Mutations in a minibinder against an SCP2 domain-containing protein

The starting design was a 66-residue, four-helix minibinder directed at an SCP2 domain-containing protein from Pseudomonadota.

Target: MKASLLTRSVFLSLTLLPLAHADDISSSIEEGLTAYNNHDLKAAKQALDYASQLIAQQSATALSGLMPEPLAEWTAEEASTEGTSAMGLLGGGIQVSRTYTNSAGNTVEMQITADSPLLAQWMPMLANPAMAATMGKVTKIGKTLVLQGNDEQLTMIVANRFMVTVNGSATMDEKMTYAKALDQGKLEAL

Starting design: SIEKALKKFGGFFEQQAEFLLKKVRDGDDGPFVKKLLRPFLDFMRERAKENPEMREFYDEFLKAIQ

Here is the predicted structure of the unmutated complex.
Amino acid sequence: MKASLLTRSVFLSLTLLPLAHADDISSSIEEGLTAYNNHDLKAAKQALDYASQLIAQQSATALSGLMPEPLAEWTAEEASTEGTSAMGLLGGGIQVSRTYTNSAGNTVEMQITADSPLLAQWMPMLANPAMAATMGKVTKIGKTLVLQGNDEQLTMIVANRFMVTVNGSATMDEKMTYAKALDQGKLEAL
Amino acid sequence: SIEKALKKFGGFFEQQAEFLLKKVRDGDDGPFVKKLLRPFLDFMRERAKENPEMREFYDEFLKAIQ
Repeated sequence: MKASLLTRSVFLSLTLLPLAHADDISSSIEEGLTAYNNHDLKAAKQALDYASQLIAQQSATALSGLMPEPLAEWTAEEASTEGTSAMGLLGGGIQVSRTYTNSAGNTVEMQITADSPLLAQWMPMLANPAMAATMGKVTKIGKTLVLQGNDEQLTMIVANRFMVTVNGSATMDEKMTYAKALDQGKLEAL
Repeated sequence: SIEKALKKFGGFFEQQAEFLLKKVRDGDDGPFVKKLLRPFLDFMRERAKENPEMREFYDEFLKAIQ
């Protein structure tokens, strides 16, 4: 009986987690509207900011599913959405990351950032080949400009929305291999 | 300190802050620095109005670029 009740509670919690996230978003939006109608602008803003953060976490989860799988002979940590919480402190946005390790112990650290006010100031400068060339070698993956930076960081802008950075102790060729493995069409569809 | 605050925000914010600090300390006033530094300062100042941790970082960053 107690094990049965615990099992049903766990199942209900798992079943409700996606619905609770959606319910939490809807409830926070309704709380914001109610506070606004009561002329409490501070409470309204707090509720809407919370709803926005929950939506960002859903987007980050979807984005994390698009991180490349490790190449043969490589291992990888699970993709992380922890950076999206920090983005809330920076005015919003989503950030996911994944770290890959080759057989020699060298790493590729891929990070994808989107929908941030901080990012918007950076993106037009990276889209300009003459500006980007002051920072390193400019090449392409399909139509996407790729900066192979003098600082050993690979940077590219996908779909005029996603800033992809690839760091770590692995070679630039290994970083390029992971950048090519990222499915830009799926990113664009988000 | 600036290092502790950087770790709190992490990610792209940390990368941009470190890039600009290195360029300013090296005396590099190239086109990226000229176009990025002011907007980055403005971004931090706006967030610092409501975020005490950003206020602390912004104050330390200003000291570091002087």

The binder lay across a largely hydrophobic surface, mainly using helices 2 and 3. Its Phe9, Phe13, Phe43 and Arg47 gathered around target loop residue Leu90. Its Phe12, Gln16, Leu36 and Phe40 covered target Leu118 and Trp122, while its Phe32 met target Met125, Met131 and Met135. All structures and binding outcomes here were computed, and none was measured.

Variant 1. Glu14Lys/Gly30Ser/Asp59Glu changed three residues that had no steady contact with the target. The variant ranked lower than the starting design, which was kept. No reliable pose emerged, leaving the loss unexplained by contacts.

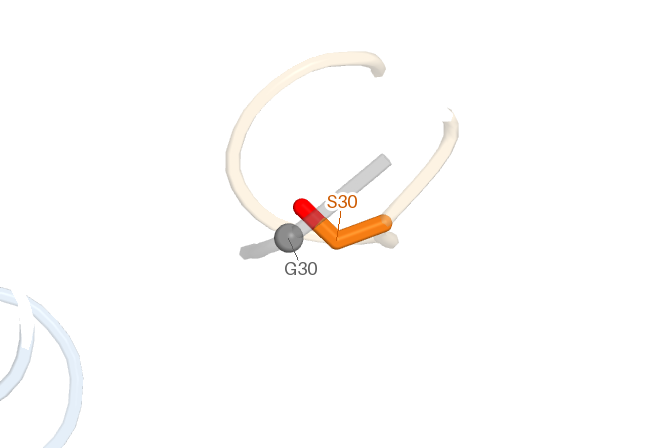
Gly30Ser, with no target residue near enough to draw; close-ups show old side chains in gray, new ones in orange and target residues in blue. These views use one predicted model apiece and draw its polar contacts as dashes; some don't hold up in repeat predictions, and the text doesn't count them.

Variant 2. Pro31Ser/Leu36Met/Arg47Ser altered helix 3, where Pro31 had touched target Met131, Leu36 target Trp122 and Met125, and Arg47 target Leu90 and Gly91. It was predicted to bind far worse and was dropped. Its placement was uncertain, but the two small, polar serines may have removed useful packing.

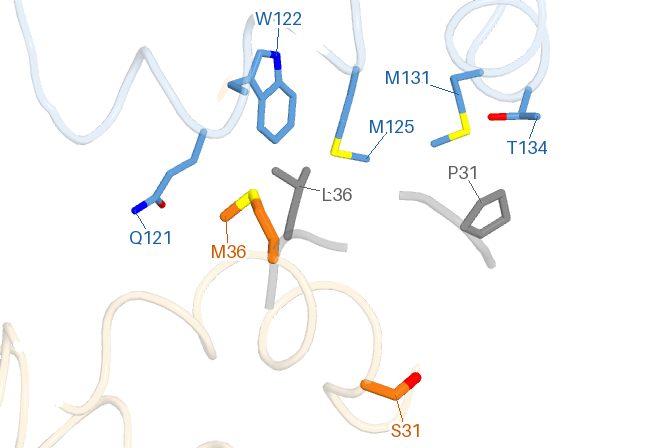
Leu36Met and Pro31Ser laid onto the earlier pose, near target Trp122, Met125 and Met131.

Variant 3. Phe19Trp/Lys35Gly/Pro39Ile replaced residues that had rested on target Trp122 and Met135, Met125, and Gln121, respectively. The set was predicted to stabilize the complex greatly, giving a new working design. Trp19 kept target Met135 and hydrogen-bonded to target Asp151, Ile39 reached target Trp122 as well as Gln121, and Gly35 only grazed target Met125. Binder Gln15 gained hydrogen bonds to target Gln95 and Gln111. The indole's hydrogen-bond donor and the removal of a mid-helix proline were both plausible benefits, though neither was isolated.

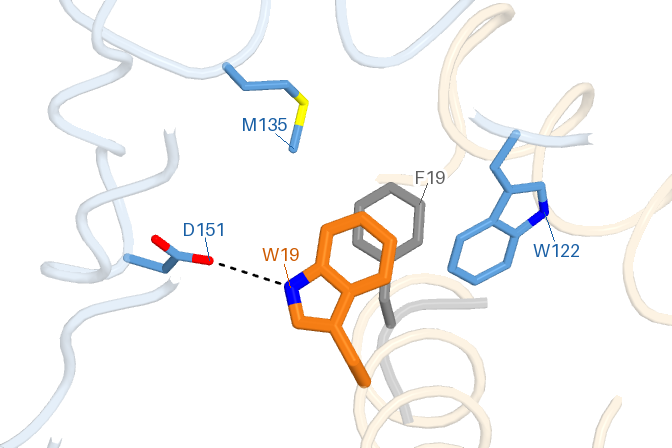
Phe19Trp with target Trp122, Met135 and Asp151.

Variant 4. Lys8Tyr/Phe12Trp/Phe32Tyr introduced larger aromatics. Lys8 had brushed target Leu89, Phe12 had packed on target Met87, Thr113, Leu118 and Met163, and Phe32 had met the target's methionine cluster. The variant was expected to be a weaker binder and was set aside. Trp12 and Tyr32 touched more of the target, but binder residues 12 and 15 both lost their hydrogen bonds to target Gln95, perhaps outweighing the extra packing.

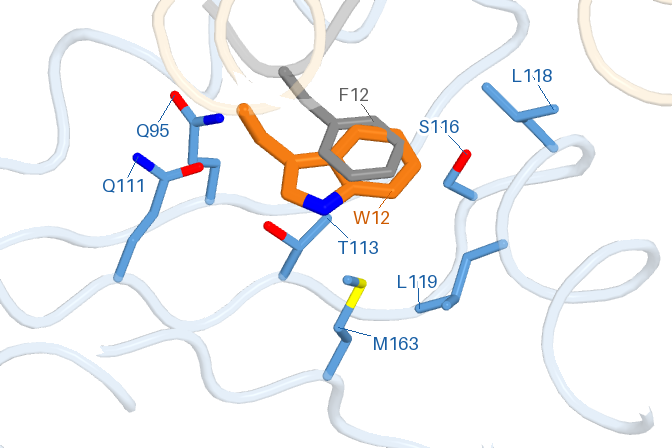
Phe12Trp among target Gln95, Gln111, Thr113, Leu118 and Met163.

Variant 5. Phe43Tyr added a hydroxyl to the ring lying against target Leu90, Pro117 and Leu118. It ranked lower and was not retained. Tyr43 preserved that packing and hydrogen-bonded to the backbone of target Leu90, while binder Gln15 lost its bond to target Gln95. The new bond may barely have repaid the cost of taking a hydroxyl out of water.

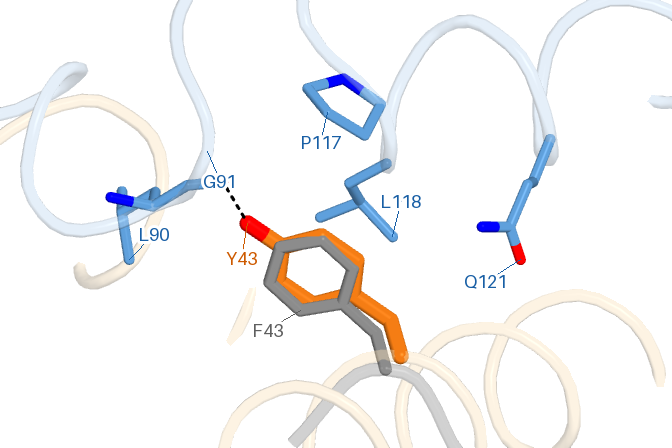
Phe43Tyr beside target Leu90, Pro117 and Leu118.

Variant 6. Gly11Ala/Phe13Ala/Ile39Lys changed a loop glycine just touching target Gln95, a ring on target Leu90, and a side chain on target Gln121 and Trp122. Binding was predicted to be much worse, so the working design stood. No dependable pose was found. Removing a ring and putting charge beside tryptophan could each have cost hydrophobic contact.

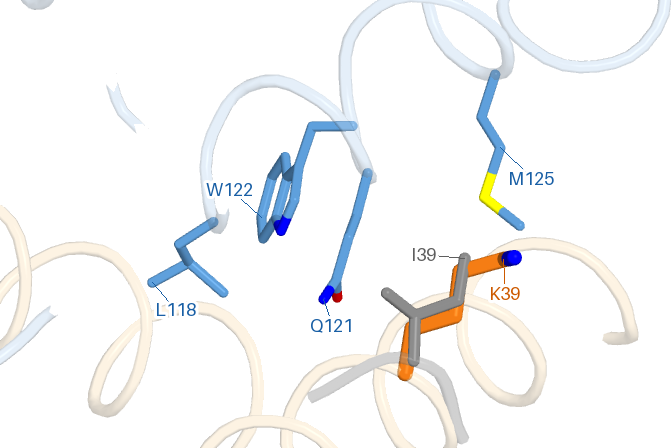
Ile39Lys near target Gln121, Trp122 and Met125.

Variant 7. Phe32Leu exchanged the ring against target Met125, Met131 and Met135 for a branched aliphatic group. It was predicted to bind better and was carried forward. Leu32 held all three methionines and added target Leu126, while binder Pro31 settled on target Met131 and Thr134. Leucine probably fitted the patch in a way that let its neighbor approach.

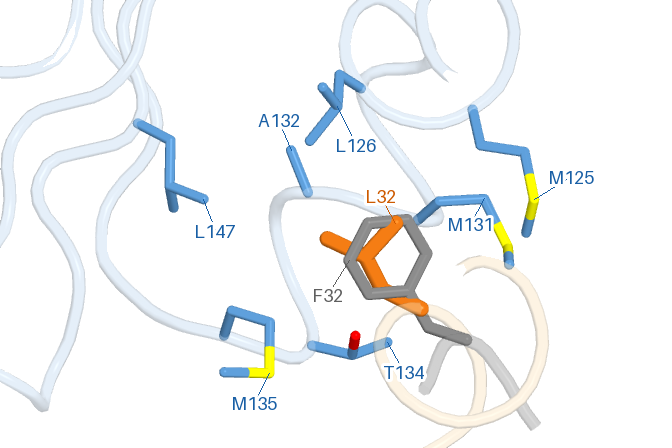
Phe32Leu among target Met125, Leu126, Met131 and Met135.

Variant 8. Met54Val shortened a helix 4 residue that had scarcely reached target Leu90. The mutation was predicted to stabilize the complex and joined the working design. Val54 packed on target Leu90, and binder Phe9 regained a contact there that it had lost in variant 7. The compact side chain may have let the binder close more snugly around this loop.

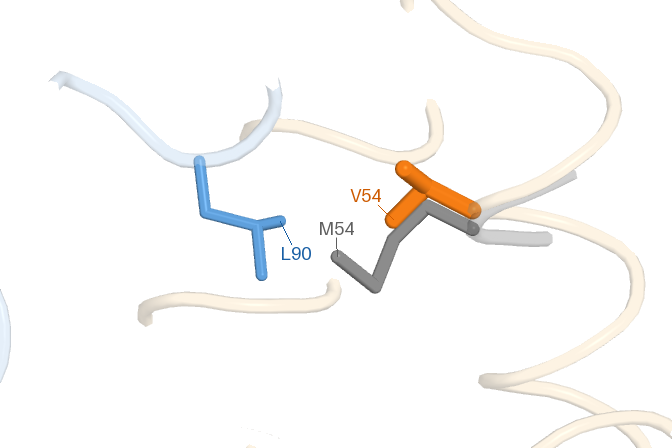
Met54Val next to target Leu90.

Variant 9. Leu32His placed an imidazole where leucine had contacted target Met125, Met131 and Met135. This variant ranked far lower and was discarded. His32 retained only target Met131, and binder Lys23 lost both its packing on target Met135 and a salt bridge to target Asp151. A polar ring seemed poorly suited to this greasy patch.

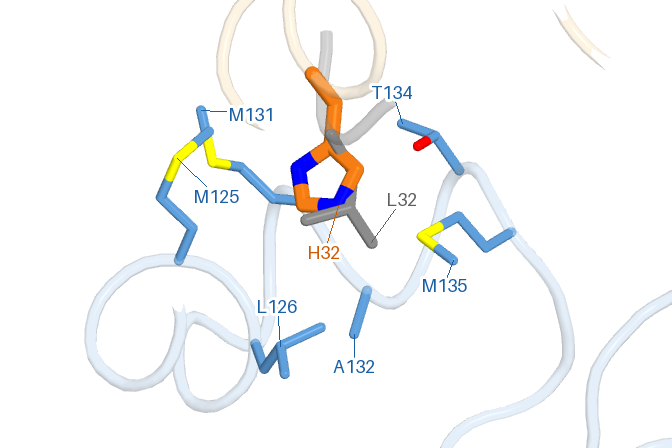
Leu32His facing target Met125, Met131 and Met135.

Variant 10. Phe43Tyr was tried on the updated working design, where Phe43 still touched target Leu90, Pro117 and Leu118. Predicted binding was essentially unchanged, and phenylalanine stayed. The hydrogen bond to the target Leu90 backbone formed again, this time without losses elsewhere, suggesting that it brought little net gain.

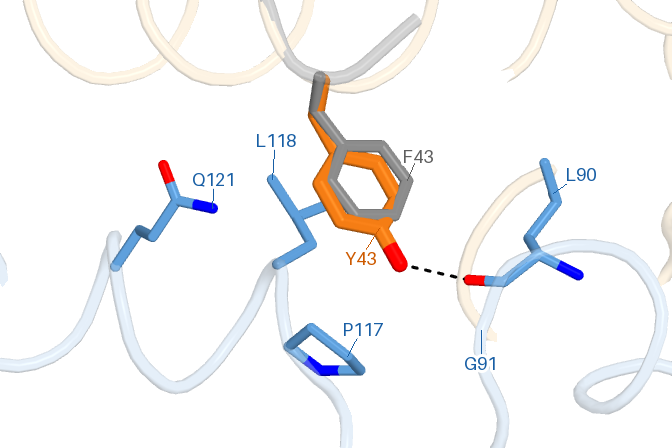
Phe43Tyr with target Leu90, Gly91, Pro117 and Leu118.

Variant 11. Gln16Met/Leu32Met/Phe43Tyr changed residues on target Trp122, the methionine cluster and the Leu90 region, respectively. It was expected to be a much weaker binder and was rejected. Met16 added target Leu118, Met32 added target Leu126, and Tyr43 made its backbone bond. However, binder Trp19 and Lys23 both lost their polar links to target Asp151. Since Phe43Tyr alone had been neutral here, suspicion fell on the new methionines, separately or together.

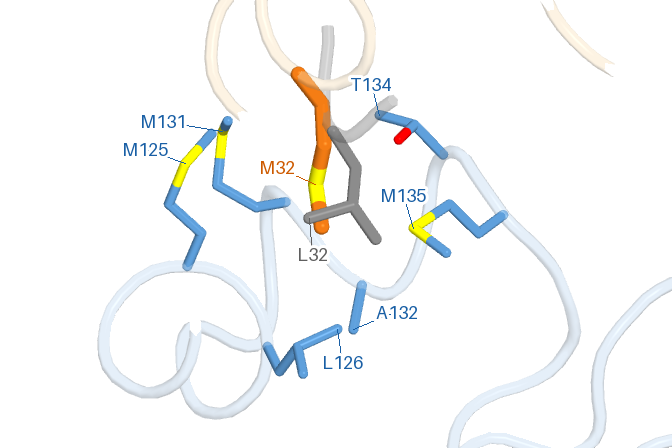
Leu32Met amid target Met125, Leu126, Met131 and Met135.

Variant 12. Phe9Leu/Phe43Tyr/Ile65Thr replaced Phe9, which had touched target Leu89 and Leu90, Phe43 on target Leu90, Pro117 and Leu118, and Ile65, which had no lasting target contact. The combination ranked higher and became the working design. Leu9 kept only target Leu90, Tyr43 bonded to that residue's backbone, and Thr65 stayed off the interface. These contacts did not explain the gain, and no single mutation could be credited.

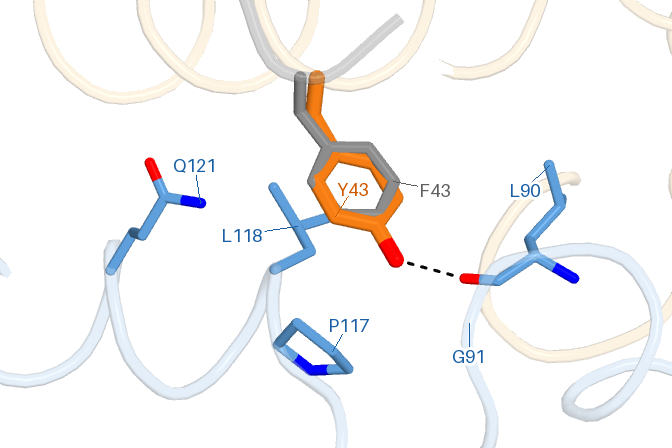
Phe43Tyr against target Leu90, Pro117 and Leu118.

Variant 13. Phe13Trp/Tyr43Asp/Arg47Phe altered three residues touching target Leu90; Phe13 had also met target Met87 and Leu118, and Tyr43 target Pro117 and Leu118. The set was predicted to destabilize the complex severely and was dropped. Its pose could not be trusted. Aspartate among nonpolar side chains was one likely cost, and crowding by tryptophan another.

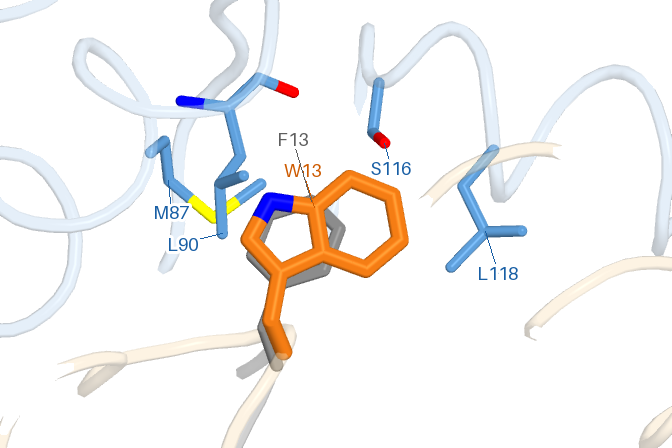
Phe13Trp laid onto the earlier pose, near target Met87, Leu90 and Leu118.

Variant 14. Leu9Ile/Leu32Tyr/Arg47His changed two contacts with target Leu90 and the leucine lying on target Leu126 and the methionine cluster. It ranked about level with the working design, which was retained. Ile9 and His47 still met target Leu90, and Tyr32 kept leucine's partners while adding target Ala132. Binder Leu20 and Pro31 lost target Trp122 and Met131, respectively, so gains and losses may have canceled.

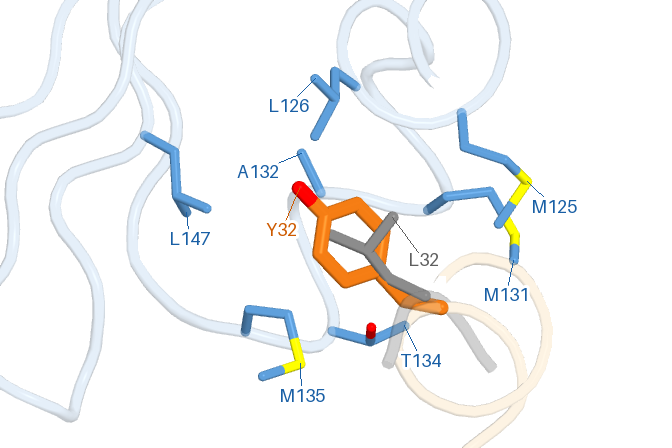
Leu32Tyr with target Met125, Leu126, Met131, Ala132 and Met135.

Variant 15. Asn51Asp put a charge on a loop residue that had lightly touched target Leu89. Predicted binding hardly changed, and the mutation was not adopted. Asp51 made no steady target contact, consistent with a peripheral position.

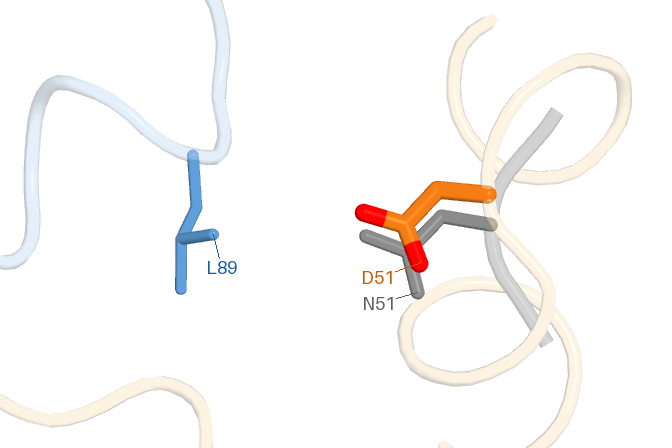
Asn51Asp near target Leu89.

Variant 16. Leu36Tyr enlarged a residue that had packed on target Trp122, Met125 and Leu126, with a backbone hydrogen bond to that tryptophan. It was predicted to bind far worse, and leucine stayed. Tyr36 kept only the packing on target Trp122, from which binder Gln16 and Leu20 both withdrew. The ring was probably too bulky for this central site.

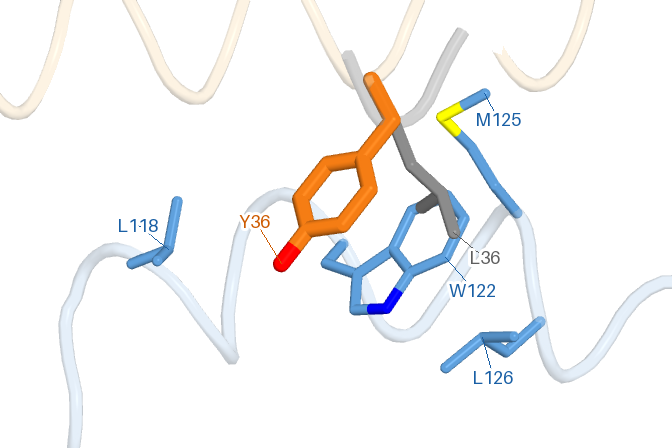
Leu36Tyr among target Leu118, Trp122, Met125 and Leu126.

Variant 17. Leu20Tyr/Leu32Thr/Gly35Ser replaced Leu20 on target Trp122, Leu32 on the methionine cluster, and Gly35, which had skimmed target Met125. The variant ranked far lower and was not kept. Tyr20 hydrogen-bonded to target Gln121 instead, Thr32 only brushed the methionines, and Ser35 had no steady contact. The new polar bond apparently could not make up for lost hydrophobic packing.

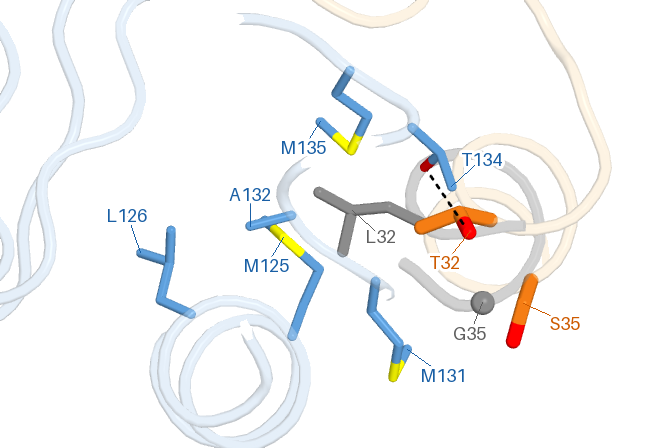
Leu32Thr and Gly35Ser near target Met125, Met131, Thr134 and Met135.

The best design was variant 12, carrying Phe9Leu/Phe19Trp/Phe32Leu/Lys35Gly/Pro39Ile/Phe43Tyr/Met54Val/Ile65Thr. It was predicted to bind far better than the starting design, with a confidently modelled interface.

Final design: SIEKALKKLGGFFEQQAEWLLKKVRDGDDGPLVKGLLRIFLDYMRERAKENPEVREFYDEFLKATQ

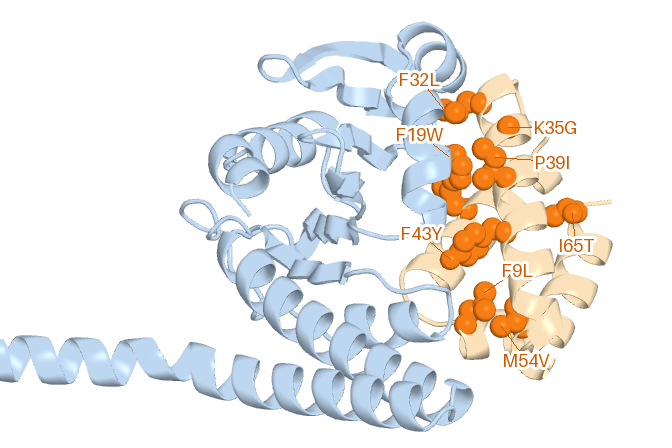
The final complex, with the target in pale blue, the binder in pale orange and side chains that differ from the start as orange spheres.

Overall, the predictions favored well-fitted hydrophobic packing on three parts of the target. Around target Leu90, they favored binder Leu9, Phe13, an aromatic ring at 43 and a compact valine at 54. Along target Leu118 and Trp122, the best design used binder Leu20, Leu36, Ile39 and Phe40. Against target Met125, Met131 and Met135, leucine was preferred to phenylalanine at binder position 32, with tyrosine tolerated in one combination. Polar links flanked this core, from binder Gln15 and the Phe12 backbone to target Gln95, and from binder Trp19 and Lys23 to target Asp151.

The predictions argued clearly against histidine at binder position 32 and tyrosine at 36. From combined mutations only, they also cautioned against threonine at 32, charge at 39 or 43, and alanine at 13. Added contacts were generally not favored when they came at the expense of the flanking polar links.